Biochemist: The target is a phosphopantetheine-binding protein from Ktedonobacter: MAKDSGQATVSSRVYEILRPYAEGIALTPETHLSDDLNIDSIELVEVGVALEKEFSNKRFTITGLKSCPTVQDLVKLVEQTVAAEQVQSV

The starting minibinder is: QSRLTERQARKAAREAYRAEYEEIIDLIDQLGESEEGRRFREAFARLRRERYDNPEAIRRFRRELRRR

Structural biologist: Every structure here is computed, and each outcome comes from comparing predicted interfaces rather than from measurement.

Biochemist: Does R18Y/E33K in the binder improve binding, or is it a liability?

Structural biologist: It's a predicted liability. Binder position 18 still has no steady contact. K33, in the binder's loop, stays against target R59, adding a backbone hydrogen bond there and contact with target T61. Placing one positive charge beside another may outweigh those gains.

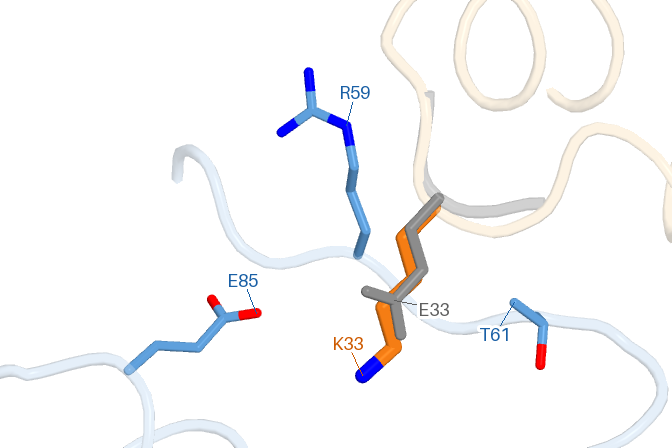
E33K near target R59 and T61, with the old side chain gray, the new orange and target residues blue. Throughout, dashed lines are the polar contacts of just the one model drawn; a bond that most other predictions lack is treated as absent in the text.

Biochemist: Does the R18L/E42Q/F44Y variant retain less affinity than the baseline, still our starting design?

Structural biologist: Yes, far less, as modelled. L18 grazes target I42 and Q42 settles against target V49, but Y44 loses phenylalanine's contact with target I42. Its hydroxyl may suit that hydrophobic patch poorly.

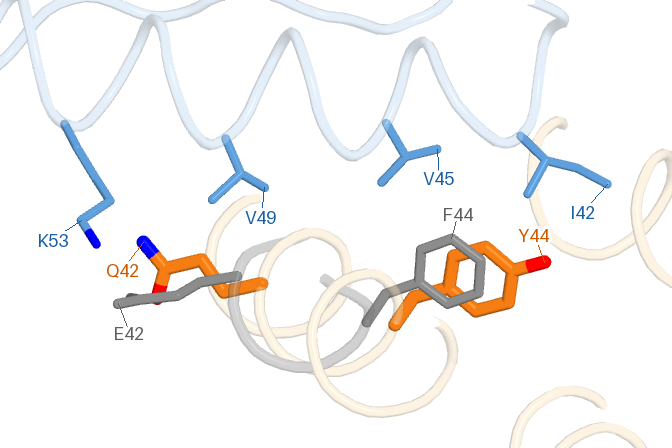
F44Y/E42Q near target I42, V45, V49 and K53.

Biochemist: Does E22F/E33W/R41L hurt binding?

Structural biologist: Yes, predicted binding suffers badly, and the binder can't be placed reliably. Leucine can't keep binder R41's salt bridge to target E52, though either new aromatic could also be responsible.

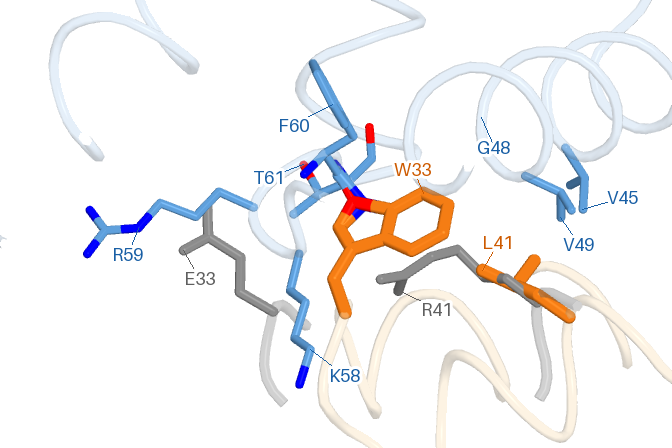
E33W/R41L near target V45, V49 and R59.

Biochemist: Assuming the R14F/R38L variant were built, would it beat the baseline?

Structural biologist: Probably not; they're predicted to be even. F14 gives up salt bridges to target D40 and E43 but lies against target D40 and I42. L38 removes a positive charge beside target R59 and reaches target E52. Gains and losses may cancel.

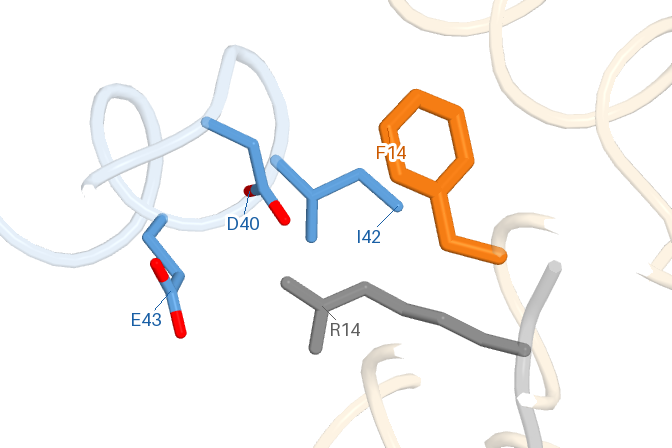
R14F near target D40, I42 and E43.

Biochemist: If the baseline acquires R18H/E42P, which way does binding move?

Structural biologist: Sharply downward in the prediction, with no dependable placement. Neither original residue makes much contact, so proline plausibly disrupts the binder's second helix.

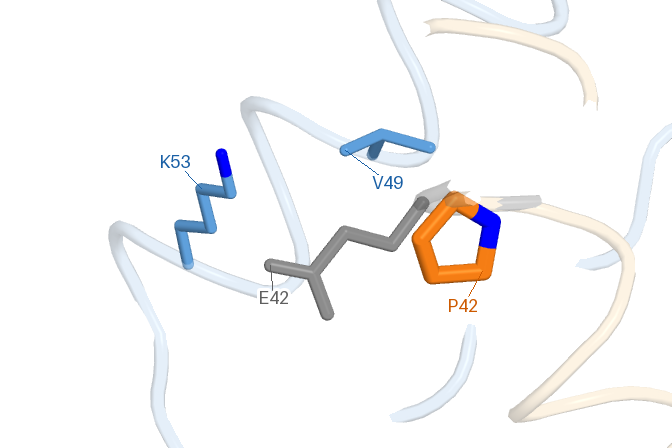
E42P near target V49 and K53.

Biochemist: Is T5R/E22T/D29M an improvement or a liability?

Structural biologist: A large predicted liability, leaving the binding mode uncertain. In the baseline, binder T5 hydrogen-bonds to target E23, and binder D29 to the backbone of target I62 and T63. Methionine can't reproduce aspartate's bonds, which may contribute.

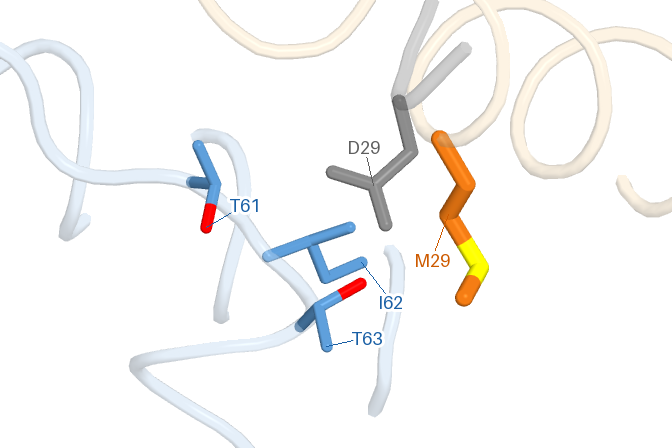
D29M near target T61, I62 and T63.

Biochemist: Does the T5K/Y21F/I25M variant retain less affinity?

Structural biologist: Yes, much less is expected, and its contacts can't be trusted. In the binder's first helix, Y21 and I25 normally meet target I42, with I25 also covering target S41, V45 and I62. That fit may depend on shape as well as hydrophobicity.

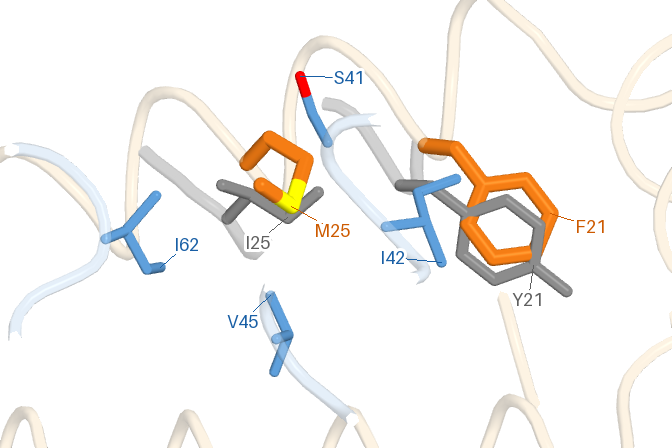
I25M/Y21F near target S41, I42, V45 and I62.

Biochemist: Does Q8F/E22V/I25V hurt binding?

Structural biologist: Yes, modelled binding weakens. Binder positions 8 and 22 make little contact before or after. The shorter V25 keeps target I42 and V45 but loses target S41 and I62, suggesting that isoleucine's extra carbon is useful.

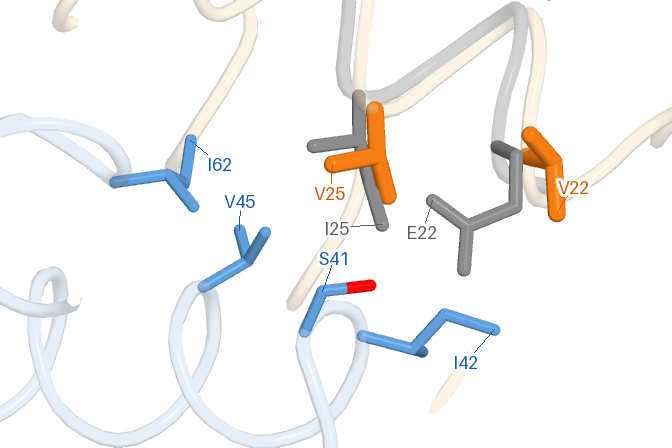
I25V/E22V near target S41, I42, V45 and I62.

Biochemist: If built, would the R38Q/R48F variant beat the baseline?

Structural biologist: Yes, it's predicted to, and it becomes the baseline. Q38 stays against target R59 without the like charge, while F48 trades a salt bridge to target E46 for contact with target I42. Less repulsion, more hydrophobic burial or both could explain the gain.

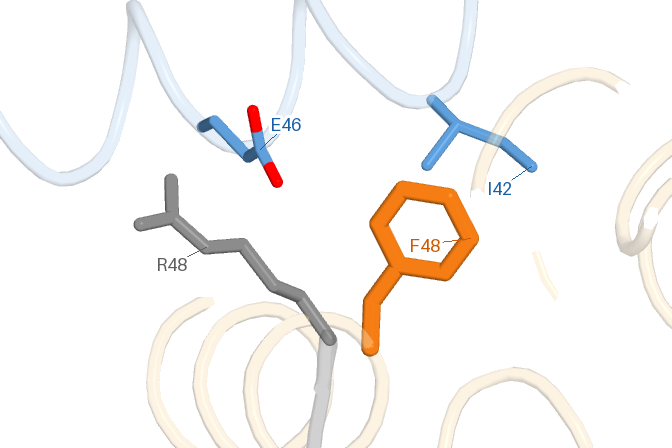
R48F near target I42 and E46.

Biochemist: Suppose this baseline acquires I28W/D29S/E33Y. Where does binding go?

Structural biologist: Far downward, as computed, with no clear bound arrangement. Serine may be too short to replace binder D29's hydrogen bonds to target T63. The aromatics also add bulk where the binder meets target I62 and R59.

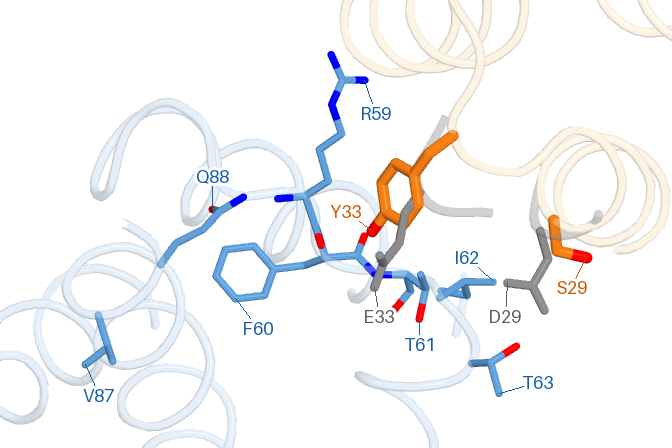
E33Y/D29S near target R59, T61, I62 and T63.

Biochemist: Does R14F/E42Q/F44L improve binding, or is it a liability?

Structural biologist: It improves predicted binding, so all three mutations carry forward. Each keeps its neighbours: F14 has target D40 and I42, minus the salt bridge; Q42 has target V49; and L44 has target I42 and V45. Elsewhere, binder E22 and E33 gain hydrogen bonds to target S41 and R59, respectively, and binder I25 regains target V45, suggesting better overall seating.

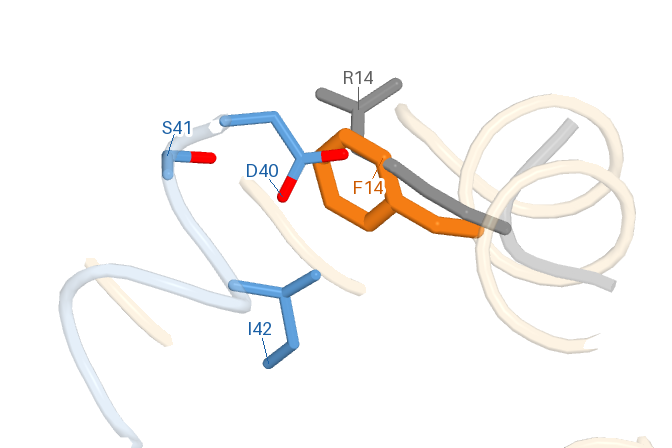
R14F near target D40, S41 and I42.

Biochemist: Does the L4Y/Q38T/F48M variant retain less affinity than that new baseline?

Structural biologist: Yes, far less is predicted. Y4 and T38 preserve contacts with target E23 and R59, but M48 loses target E46. Binder E22 also loses its bond to target S41, and binder A45 leaves target V49, so the seating may suffer.

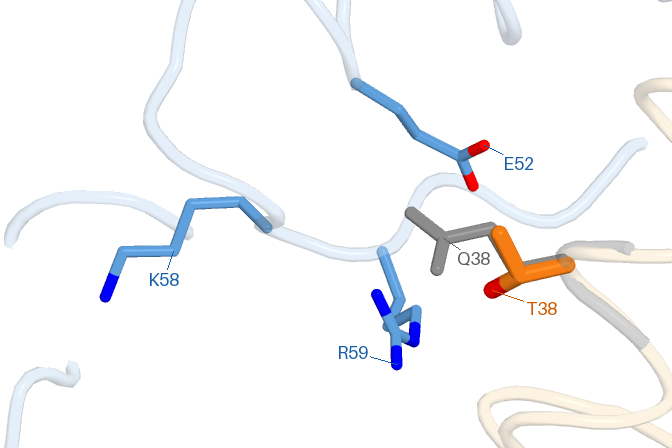
Q38T near target E52, K58 and R59.

Biochemist: Does R3H/R10T hurt binding?

Structural biologist: Yes, severely in the prediction, which finds no reliable placement. Binder R3 has no steady partner and binder R10 only brushes target E46, so the contacts don't explain it.

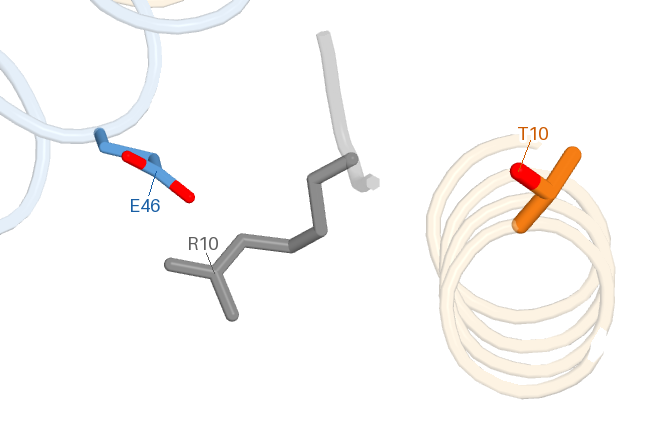
R10T near target E46, with the variant overlaid on the earlier pose.

Biochemist: Would the I25S/L44N variant, once built, outperform the baseline?

Structural biologist: Probably not; it's expected to fall far short, and its position is uncertain. Both original side chains cover target I42 and V45, a greasy surface that polar replacements probably serve poorly.

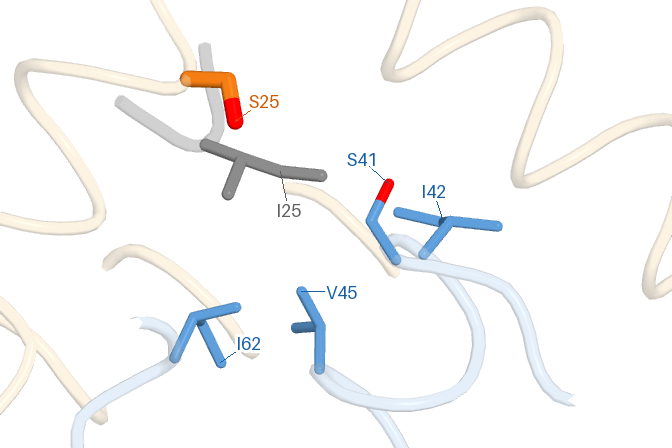
I25S near target S41, I42, V45 and I62, with the variant overlaid on the earlier pose.

Biochemist: If the baseline takes on F14K/D29H/L44W, which way does binding move?

Structural biologist: Steeply downward, as modelled. K14 forms salt bridges to target D40 and E43, and W44 still covers target I42 and V45. But the binder shifts, H29 loses the hydrogen bonds to target I62 and T63, and binder R7 loses those to the backbone of target Y21, L37 and N38. The added salt bridges apparently can't compensate.

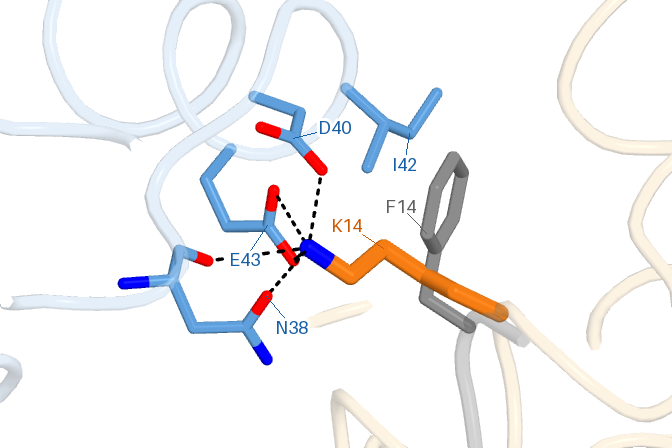
F14K near target N38, D40, I42 and E43, with the old binder overlaid on the new pose.

Biochemist: Is Q42T/A45L an improvement or a liability?

Structural biologist: A major predicted liability. T42 loses target V49, while L45 keeps it and adds target V45 and E46. Despite touching more, leucine may crowd a spot where alanine fits.

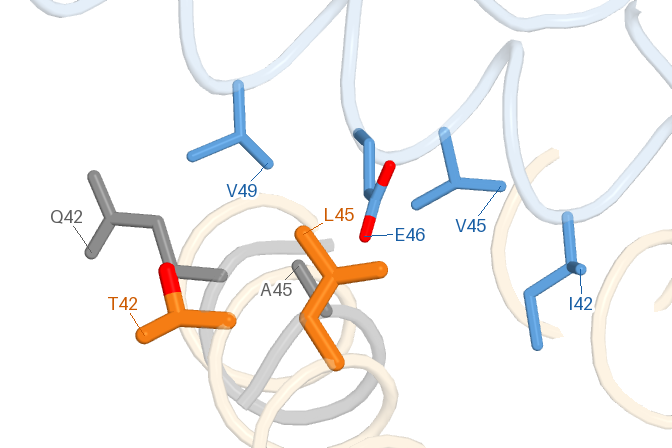
A45L/Q42T near target V45, E46 and V49.

Biochemist: Does the D26S/E33A/F40W variant retain less affinity?

Structural biologist: No, it's predicted to hold more and becomes the baseline. Binder positions 26 and 40 have no steady contact either way, and A33 keeps the packing and backbone hydrogen bond with target R59. The gain may be indirect: binder R10 now forms a salt bridge to target E46, binder Q38 meets target E52, and binder R41 hydrogen-bonds to target F60's backbone. No single mutation can be credited.

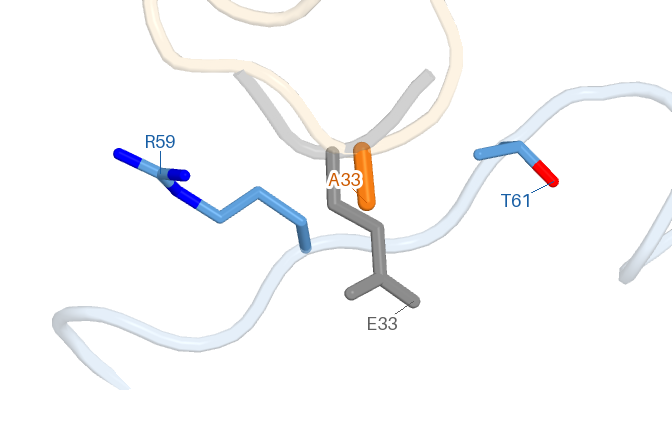
E33A near target R59 and T61.

Biochemist: Which design is best overall?

Structural biologist: That one, carrying R14F/D26S/E33A/R38Q/F40W/E42Q/F44L/R48F. Its interface is confidently modelled, and its predicted binding is far better than the starting design's: QSRLTERQARKAAFEAYRAEYEEIISLIDQLGASEEGQRWRQALARLFRERYDNPEAIRRFRRELRRR

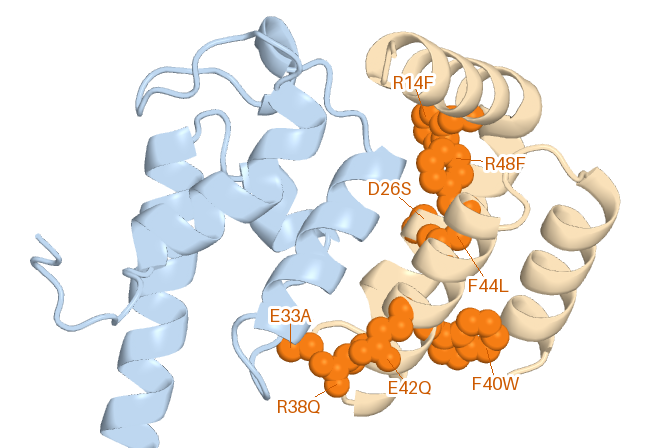
The final complex, with the target pale blue, the binder pale orange and mutated side chains as orange spheres.

Biochemist: So what does this target want from a binder?

Structural biologist: The predictions favor a well-fitted hydrophobic cover over target I42 and neighbouring V45 and I62, supplied by binder F14, Y21, I25, L44 and F48. Binder Q42 and a small A45 meet target V49.

Around that, they favor polar anchors. Binder R7, R10 and K11 offer positive charge to the acidic patch of target D40, E43 and E46, with R7 and K11 also bonding to the target backbone. Binder D29 hydrogen-bonds to target I62 and T63, binder R41 pairs with target E52, and uncharged binder A33 and Q38 sit beside target R59.

Because the mutations come in groups, the warnings are inferences. The predictions lean against smaller or polar residues at binder position 25, polar or oversized ones at 44, bulk at 45, lysine at 33, proline within a helix, and replacing the aspartate at 29.